Target, an Imm33-like domain-containing protein: MQEFIEEQKLLCEEFDSAYIKVNADDEVAIAVQTLDREPIVGIRKKVEAGSKVAWYIYGGELDEGEENLFEIVTITQLLEIFPDVMPYLALEEGFRFMIDQDDYEDVWKADS

Starting design, a 75-residue minibinder: RYTAQRRLAGMRVTEEEFDAAERAMEDALDAYLASKSKSSTASPEEVHRLTLVLLRATVNWRDARLILRRQRRAQ

Modelled complex:
């Protein structure tokens, strides 16, 4: 957790985002079975009633046969599964990212 | 990176087309998530249909973003 705070702040500054602190017990939705197929995308949505999840993270093509595409995990669990997305999680509501292992990086905020 | 960029070579997208693809992806994600909520009465067939809509909308959205970024970098 501590090792990502500086990078998270730098990313928020670079992309003109408010810095939203990431806590170890925060939750994200992640399609674990898609993470080997790039690009990996993340979408920060407005938190829905009855949910604590803001981020939706998935890769390649979503498997049409899956009954549940997304798993809900804590930040602690995410660090074990796919830490590559950690720098982006402090970006505020409305932000999206798209990344791959070859240094591709695209970060933007949805307009309106 | 390489595979997507080669598949999309020569394709063009306007800002308006990208915005529409992004709205379509978000709408599809919202509909899918609603179908999976505890309060949902969606049938398995409806959930499956929404899953397919989400899959297609997501591919369209990512492709449109990649094309748009390539175009902007070429300017």
């Amino acid at each position: 957790m501590q090792e990502f705070i500086e990078e998270q702040k730098l990313l928020c500054e670079e992309f003109d985002s408010a810095y939203i602190k990431v806590n170890a017990d925060d939750e994200v939705a992640i399609a674990v079975q898609t993470l080997d197929r790039e690009p990996i995308v993340g979408i920060r949505k407005k938190v829905e009633a009855g949910s604590k999840v803001a981020w939706y993270i998935y890769g390649g093509e979503l498997d049409e046969g899956e009954e549940n595409l997304f798993e809900i995990v804590t930040i602690t669990q995410l660090l074990e599964i796919f830490p590559d997305v950690m720098p982006y999680l402090a970006l505020e509501e409305g932000f999206r990212f798209m990344i791959d292992q070859d240094d591709y990086e695209d970060v933007w905020k949805a307009d309106s | 990176r390489y595979t997507a960029q080669r598949r999309l070579a020569g394709m063009r997208v306007t800002e308006e087309e990208f915005d529409a693809a992004e709205r379509a992806m978000e709408d599809a994600l919202d509909a899918y998530l609603a179908s999976k909520s505890k309060s949902s009465t969606a049938s398995p067939e409806e959930v499956h249909r929404l899953t397919l809509v989400l899959l297609r909308a997501t591919v369209n959205w990512r492709d449109a973003r990649l094309i748009l970024r390539r175009q902007r970098r070429a300017q």

The site was a face of the target's strands and the loops beside it. It offered nonpolar and aromatic side chains (V41, I43, Y56, Y58, M98, Y104, W108), charged ones (K45, R96, D106), and an acidic loop running from L62 to F70. The binder met it mainly with helix 2 and helix 3. All structures and outcomes described here were computed from models of the interface, and none was measured.

## Positions 18 and 26

Here F to Y at position 18 and E to L at position 26 lowered predicted binding. The binder's F18 had rested against target W108, which tyrosine only grazed, and leucine could not keep E26's salt bridge to target R96. Binder E22 also lost its hydrogen bond to W108. Either substitution could have been responsible, and the starting design remained the baseline.

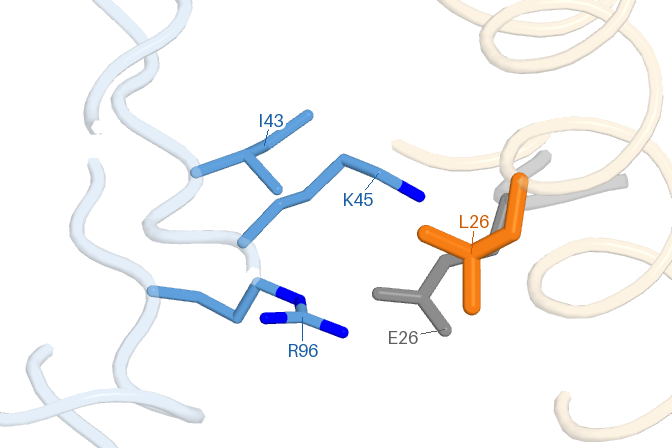
E to L at position 26 near target I43, K45 and R96, with the old side chain gray, the new one orange and the target blue. Here and below, any dashes link polar atoms that lie close in one sampled model; the discussion ignores those that don't recur across predictions.

## Positions 22 and 62

The variant with E to R at position 22 and R to Q at position 62 was predicted to bind far more weakly than the baseline, and had no reliable placement on the target. Binder E22 had paired with target R96 and hydrogen-bonded to W108, while binder R62 had bonded to the target backbone at P39, G59 and G60. Bringing a positive charge toward R96 was a plausible cause.

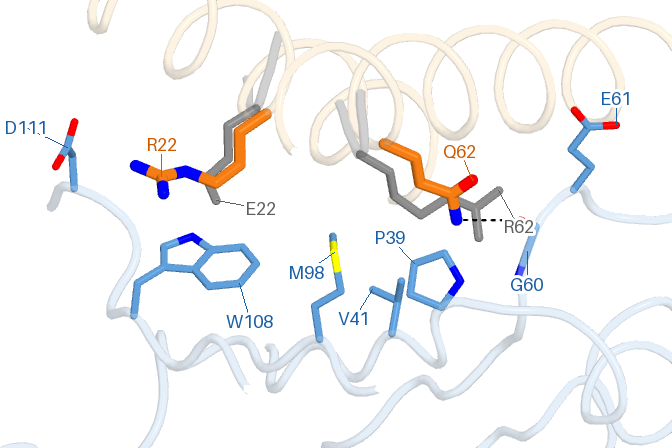
R to Q at position 62 and E to R at position 22, with target P39, G60, M98 and W108.

## Positions 26 and 36

With E to D at position 26 and K to R at position 36, the binder gripped the target better in the model. The shorter aspartate kept the salt bridge to target R96. Arginine kept the hydrogen bond to target N68, though not lysine's bond to the E67 backbone, and binder T51 newly touched target L69. These small shifts did not clearly explain the gain. This variant became the baseline.

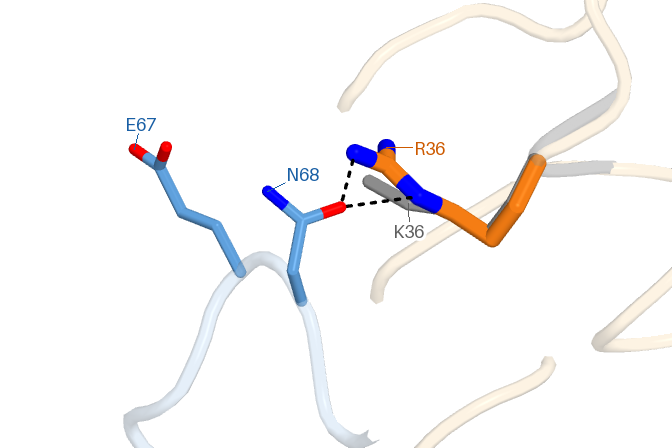
K to R at position 36, with target E67 and N68.

## Positions 30 and 65

According to the structural model, D to Q at position 30 and R to M at position 65 greatly decreased binding, leaving the pose uncertain. Binder D30 had formed a salt bridge with target K45. Binder R65 had formed one with D106 while lying across M98 and W108. Both replacements were neutral, so the lost charge pairs probably mattered.

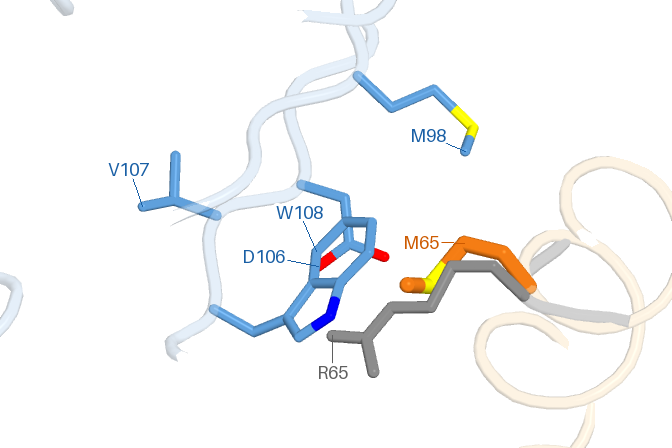
R to M at position 65, laid onto the earlier pose, with target M98, D106 and W108.

## Positions 18 and 36

Here F to Y at position 18 and R to F at position 36 sharply lowered predicted binding. Tyrosine again made little contact with target W108, and binder E22 again lost its bond to that residue. Phenylalanine could not replace R36's hydrogen bond to target N68 and found no lasting contact, suggesting a poor match for this polar loop.

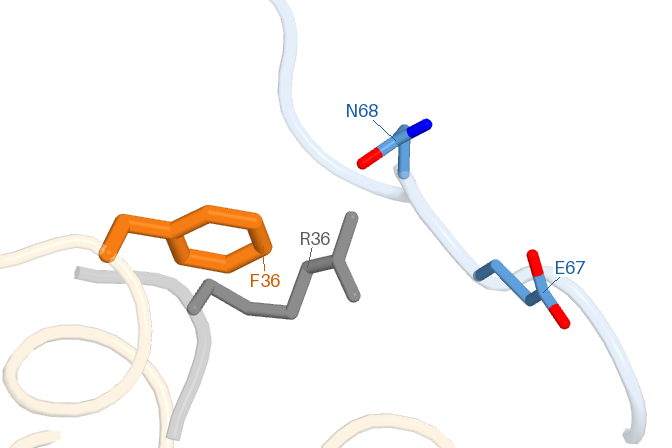
R to F at position 36, with target E67 and N68.

## Positions 1 and 22

The variant with R to H at position 1 and E to L at position 22 was computed to be the far weaker binder, with no dependable pose. Binder R1, in a loop at the chain's start, had formed a salt bridge with target D102. Leucine at 22 could offer neither a charge to target R96 nor a hydrogen bond to W108. Both losses may have contributed.

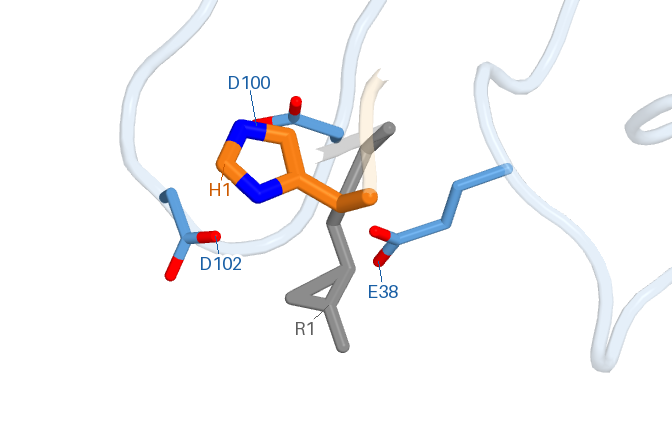
R to H at position 1, with target E38, D100 and D102.

## Positions 26 and 32

With D to N at position 26 and Y to W at position 32, the predicted grip was far worse. Asparagine reduced the salt bridge with target R96 to a hydrogen bond. Binder Y32 had lain against target L69 and F70 and bonded to the L69 backbone, whereas tryptophan touched A29 in a shifted pose. The larger ring, lacking the hydroxyl, may have loosened the hold on the loop.

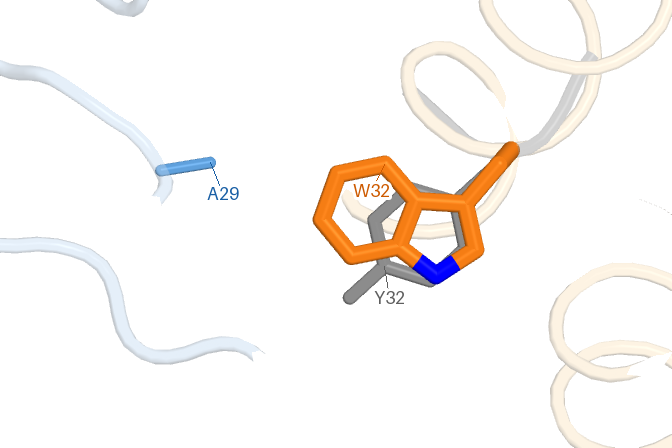
Y to W at position 32, the old binder laid onto the new pose, with target A29.

## Positions 51 and 62

According to the structural model, T to I at position 51 and R to V at position 62, both in helix 3, increased binding. Threonine had touched target L69, and isoleucine also reached E64 and E67. Valine gave up arginine's contacts with target G60 but stayed against P39 and M98, nonpolar neighbors that probably suited a compact hydrophobic residue. Binder R36 also gained a salt bridge with target E67. Both substitutions were carried into the new baseline.

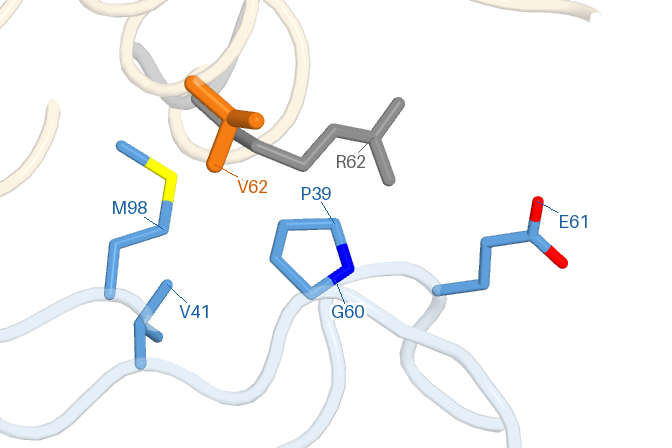
R to V at position 62, with target P39, V41, G60 and M98.

## Positions 22 and 65

Here E to F at position 22 and R to K at position 65 lowered predicted binding greatly, and the model could not place the binder with confidence. Phenylalanine removed the acid facing target R96. Lysine kept the charge that had paired with target D106, but lacked arginine's flat end group for lying against W108. Their separate effects were unresolved.

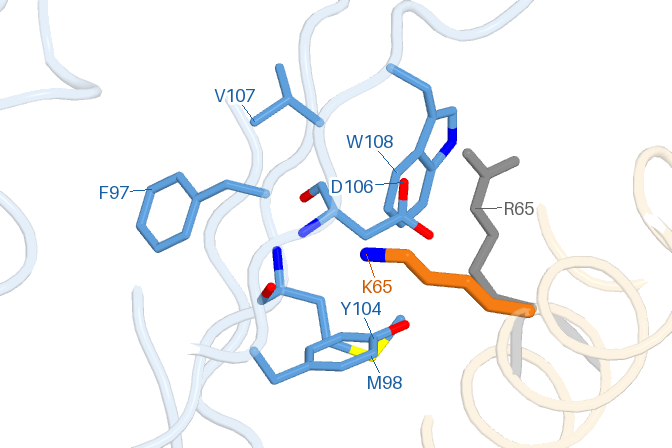
R to K at position 65, laid onto the earlier pose, with target M98, D106 and W108.

## Positions 26 and 65

The variant with D to S at position 26 and R to W at position 65 was much weaker than the baseline in the prediction. Serine scarcely reached target R96, aspartate's former partner. Tryptophan still covered target M98 and W108, but its link to D106 was a hydrogen bond in place of a salt bridge. Bulk apparently could not stand in for charge.

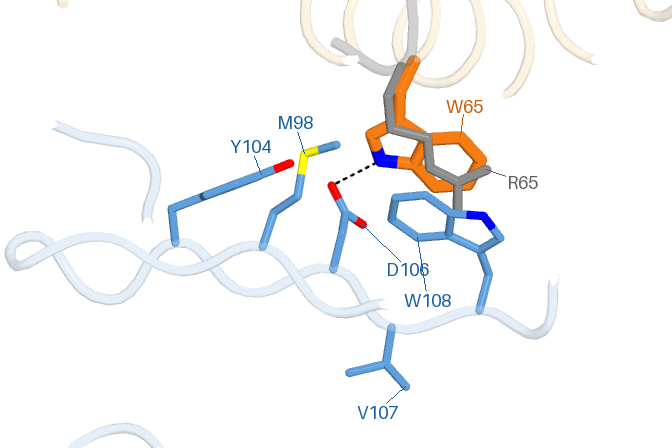
R to W at position 65, with target M98, D106 and W108.

## Positions 18 and 36

With F to L at position 18 and R to E at position 36, the modelled grip was worse. Leucine lost phenylalanine's contact with target W108. Glutamate only brushed target E67 and N68, where arginine had made a salt bridge and hydrogen bonds, as might be expected of an acid facing an acidic loop.

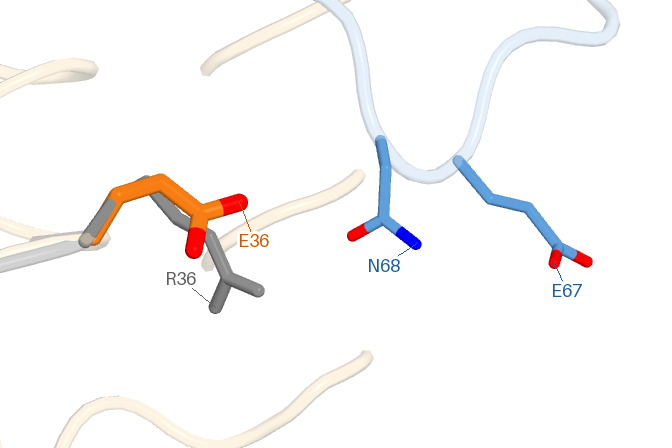
R to E at position 36, with target E67 and N68.

## Positions 22 and 55

According to the structural model, E to R at position 22 and L to T at position 55 greatly decreased binding. Threonine still touched target L62, as leucine had. Arginine, however, sat close to target R96, replacing a salt bridge with like charges. That repulsion was the likelier cause.

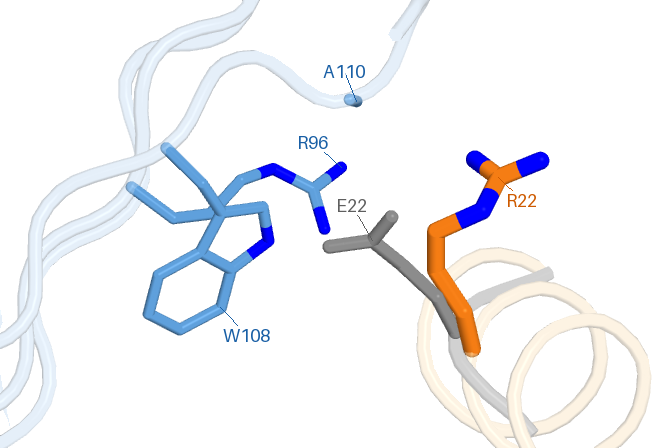
E to R at position 22, with target R96, W108 and A110.

## Positions 16 and 51

Here E to S at position 16 and I to T at position 51 kept predicted binding about steady, and the baseline stayed. Neither residue at 16 made lasting contact with the target. Threonine touched target G65 instead of E64, E67 and L69. Since restoring it cost little, the earlier gain probably owed more to the binder's V62 than to its I51.

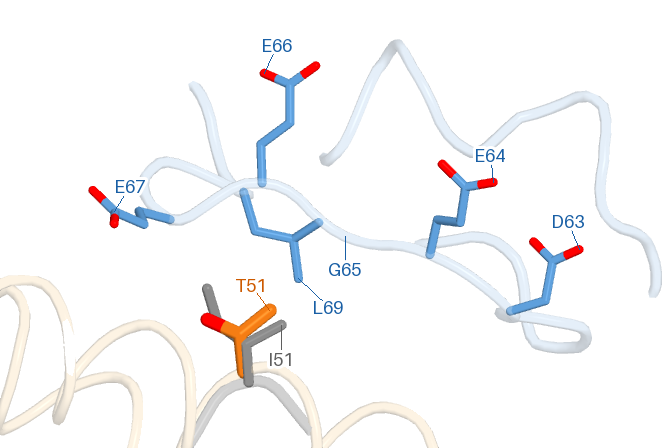
I to T at position 51, with target E64, G65, E67 and L69.

## Positions 1 and 32

The variant with R to Y at position 1 and Y to W at position 32 was predicted to be the weaker binder. Tyrosine at 1 settled against target D100 and Y104, where arginine had only skimmed D100. Tryptophan stayed on target L69 and F70 but lost Y32's hydrogen bonds to the E67 and L69 backbone, again pointing to the value of the hydroxyl.

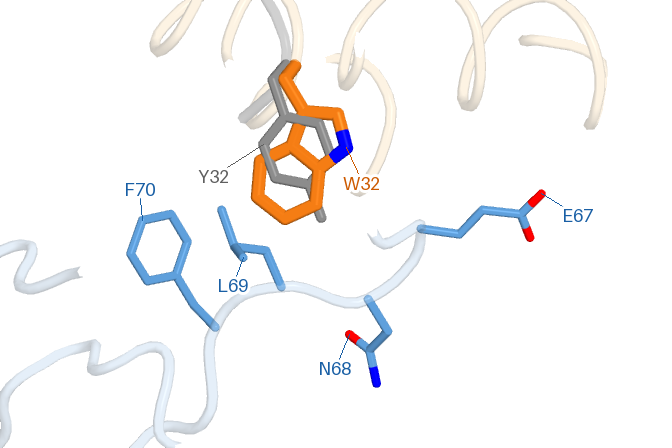
Y to W at position 32, with target E67, N68, L69 and F70.

## Positions 22 and 47

With E to K at position 22 and V to R at position 47, the computed grip was far worse and no trustworthy pose emerged. Binder V47 had touched target E67, a reasonable partner for arginine. Suspicion therefore fell on the lysine, which reversed the charge facing target R96.

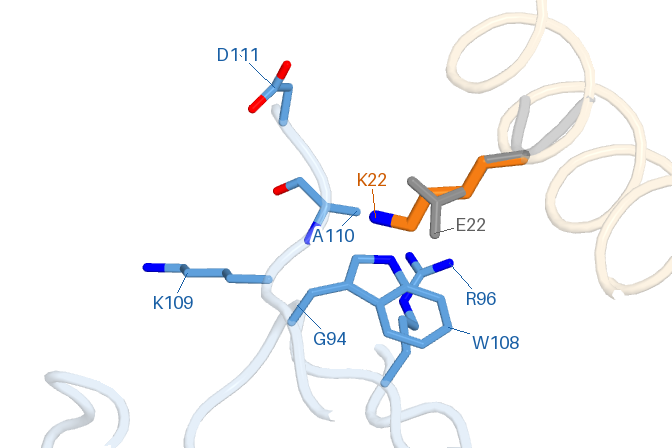
E to K at position 22, laid onto the earlier pose, with target R96, W108 and A110.

## Positions 65 and 66

According to the structural model, R to H at position 65 and L to Y at position 66 decreased binding. Histidine kept the packing on target M98 and W108, but traded the D106 salt bridge for a hydrogen bond. Tyrosine lost leucine's contact with target Y104. Either loss could account for the result.

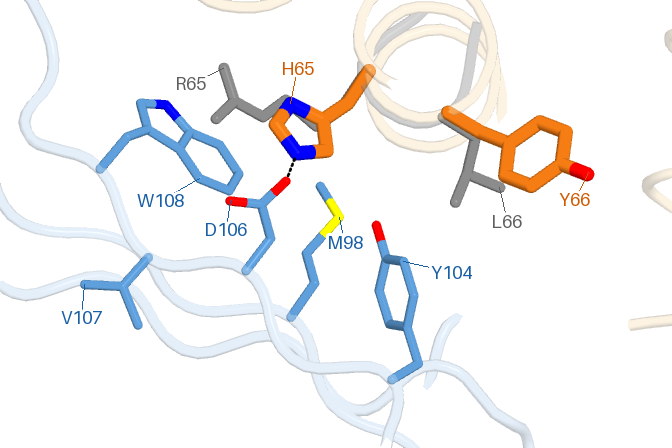
R to H at position 65 and L to Y at position 66, with target M98, Y104, D106 and W108.

## Positions 26 and 66

Here D to G at position 26 and L to I at position 66 left predicted binding about the same, and neither was kept. Glycine abandoned the salt bridge with target R96, and isoleucine barely reached Y104. Both contacts thus seemed dispensable, suggesting that earlier drops involving position 26 owed much to the accompanying substitutions.

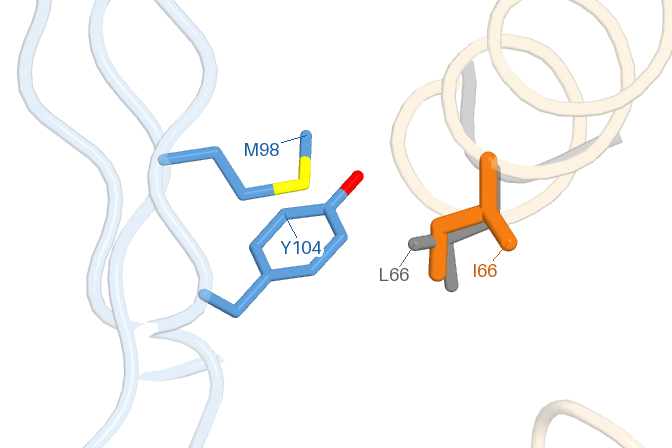
L to I at position 66, with target M98 and Y104.

## The resulting design

The best design carried E to D at position 26, K to R at 36, T to I at 51 and R to V at 62. It was predicted to bind far better than the start, with a confidently modelled interface.

Final sequence: RYTAQRRLAGMRVTEEEFDAAERAMDDALDAYLASRSKSSTASPEEVHRLILVLLRATVNWVDARLILRRQRRAQ

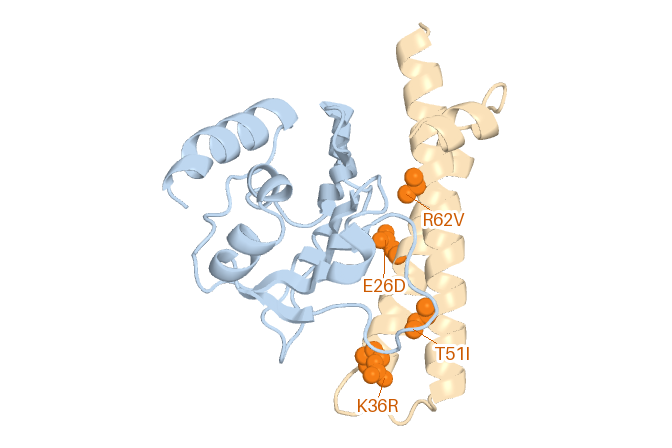
The final complex, with the target pale blue, the binder pale orange and the side chains changed from the start as orange spheres.

## What this target wants from a binder

The predictions favored glutamate at binder position 22, meeting target R96 and W108, and arginine at 65, pairing with D106 over M98 and W108. Every variant that replaced either fared worse, though always alongside another substitution. They also favored phenylalanine at 18 against W108 and a compact hydrophobic residue at 62 against P39 and M98. Along the target's acidic loop, they favored tyrosine at 32 for packing and backbone hydrogen bonds, and arginine at 36 for E67 and N68.

Binder W61 on the nonpolar strand face and R69 near target D106 were never varied, and D30, opposite target K45, was changed only in a pair that fared badly. Positions 16, 26, 51 and 66 tolerated some change. The predictions argued against positive or hydrophobic residues at 22, neutral ones at 65, tryptophan at 32, and acidic or aromatic residues at 36.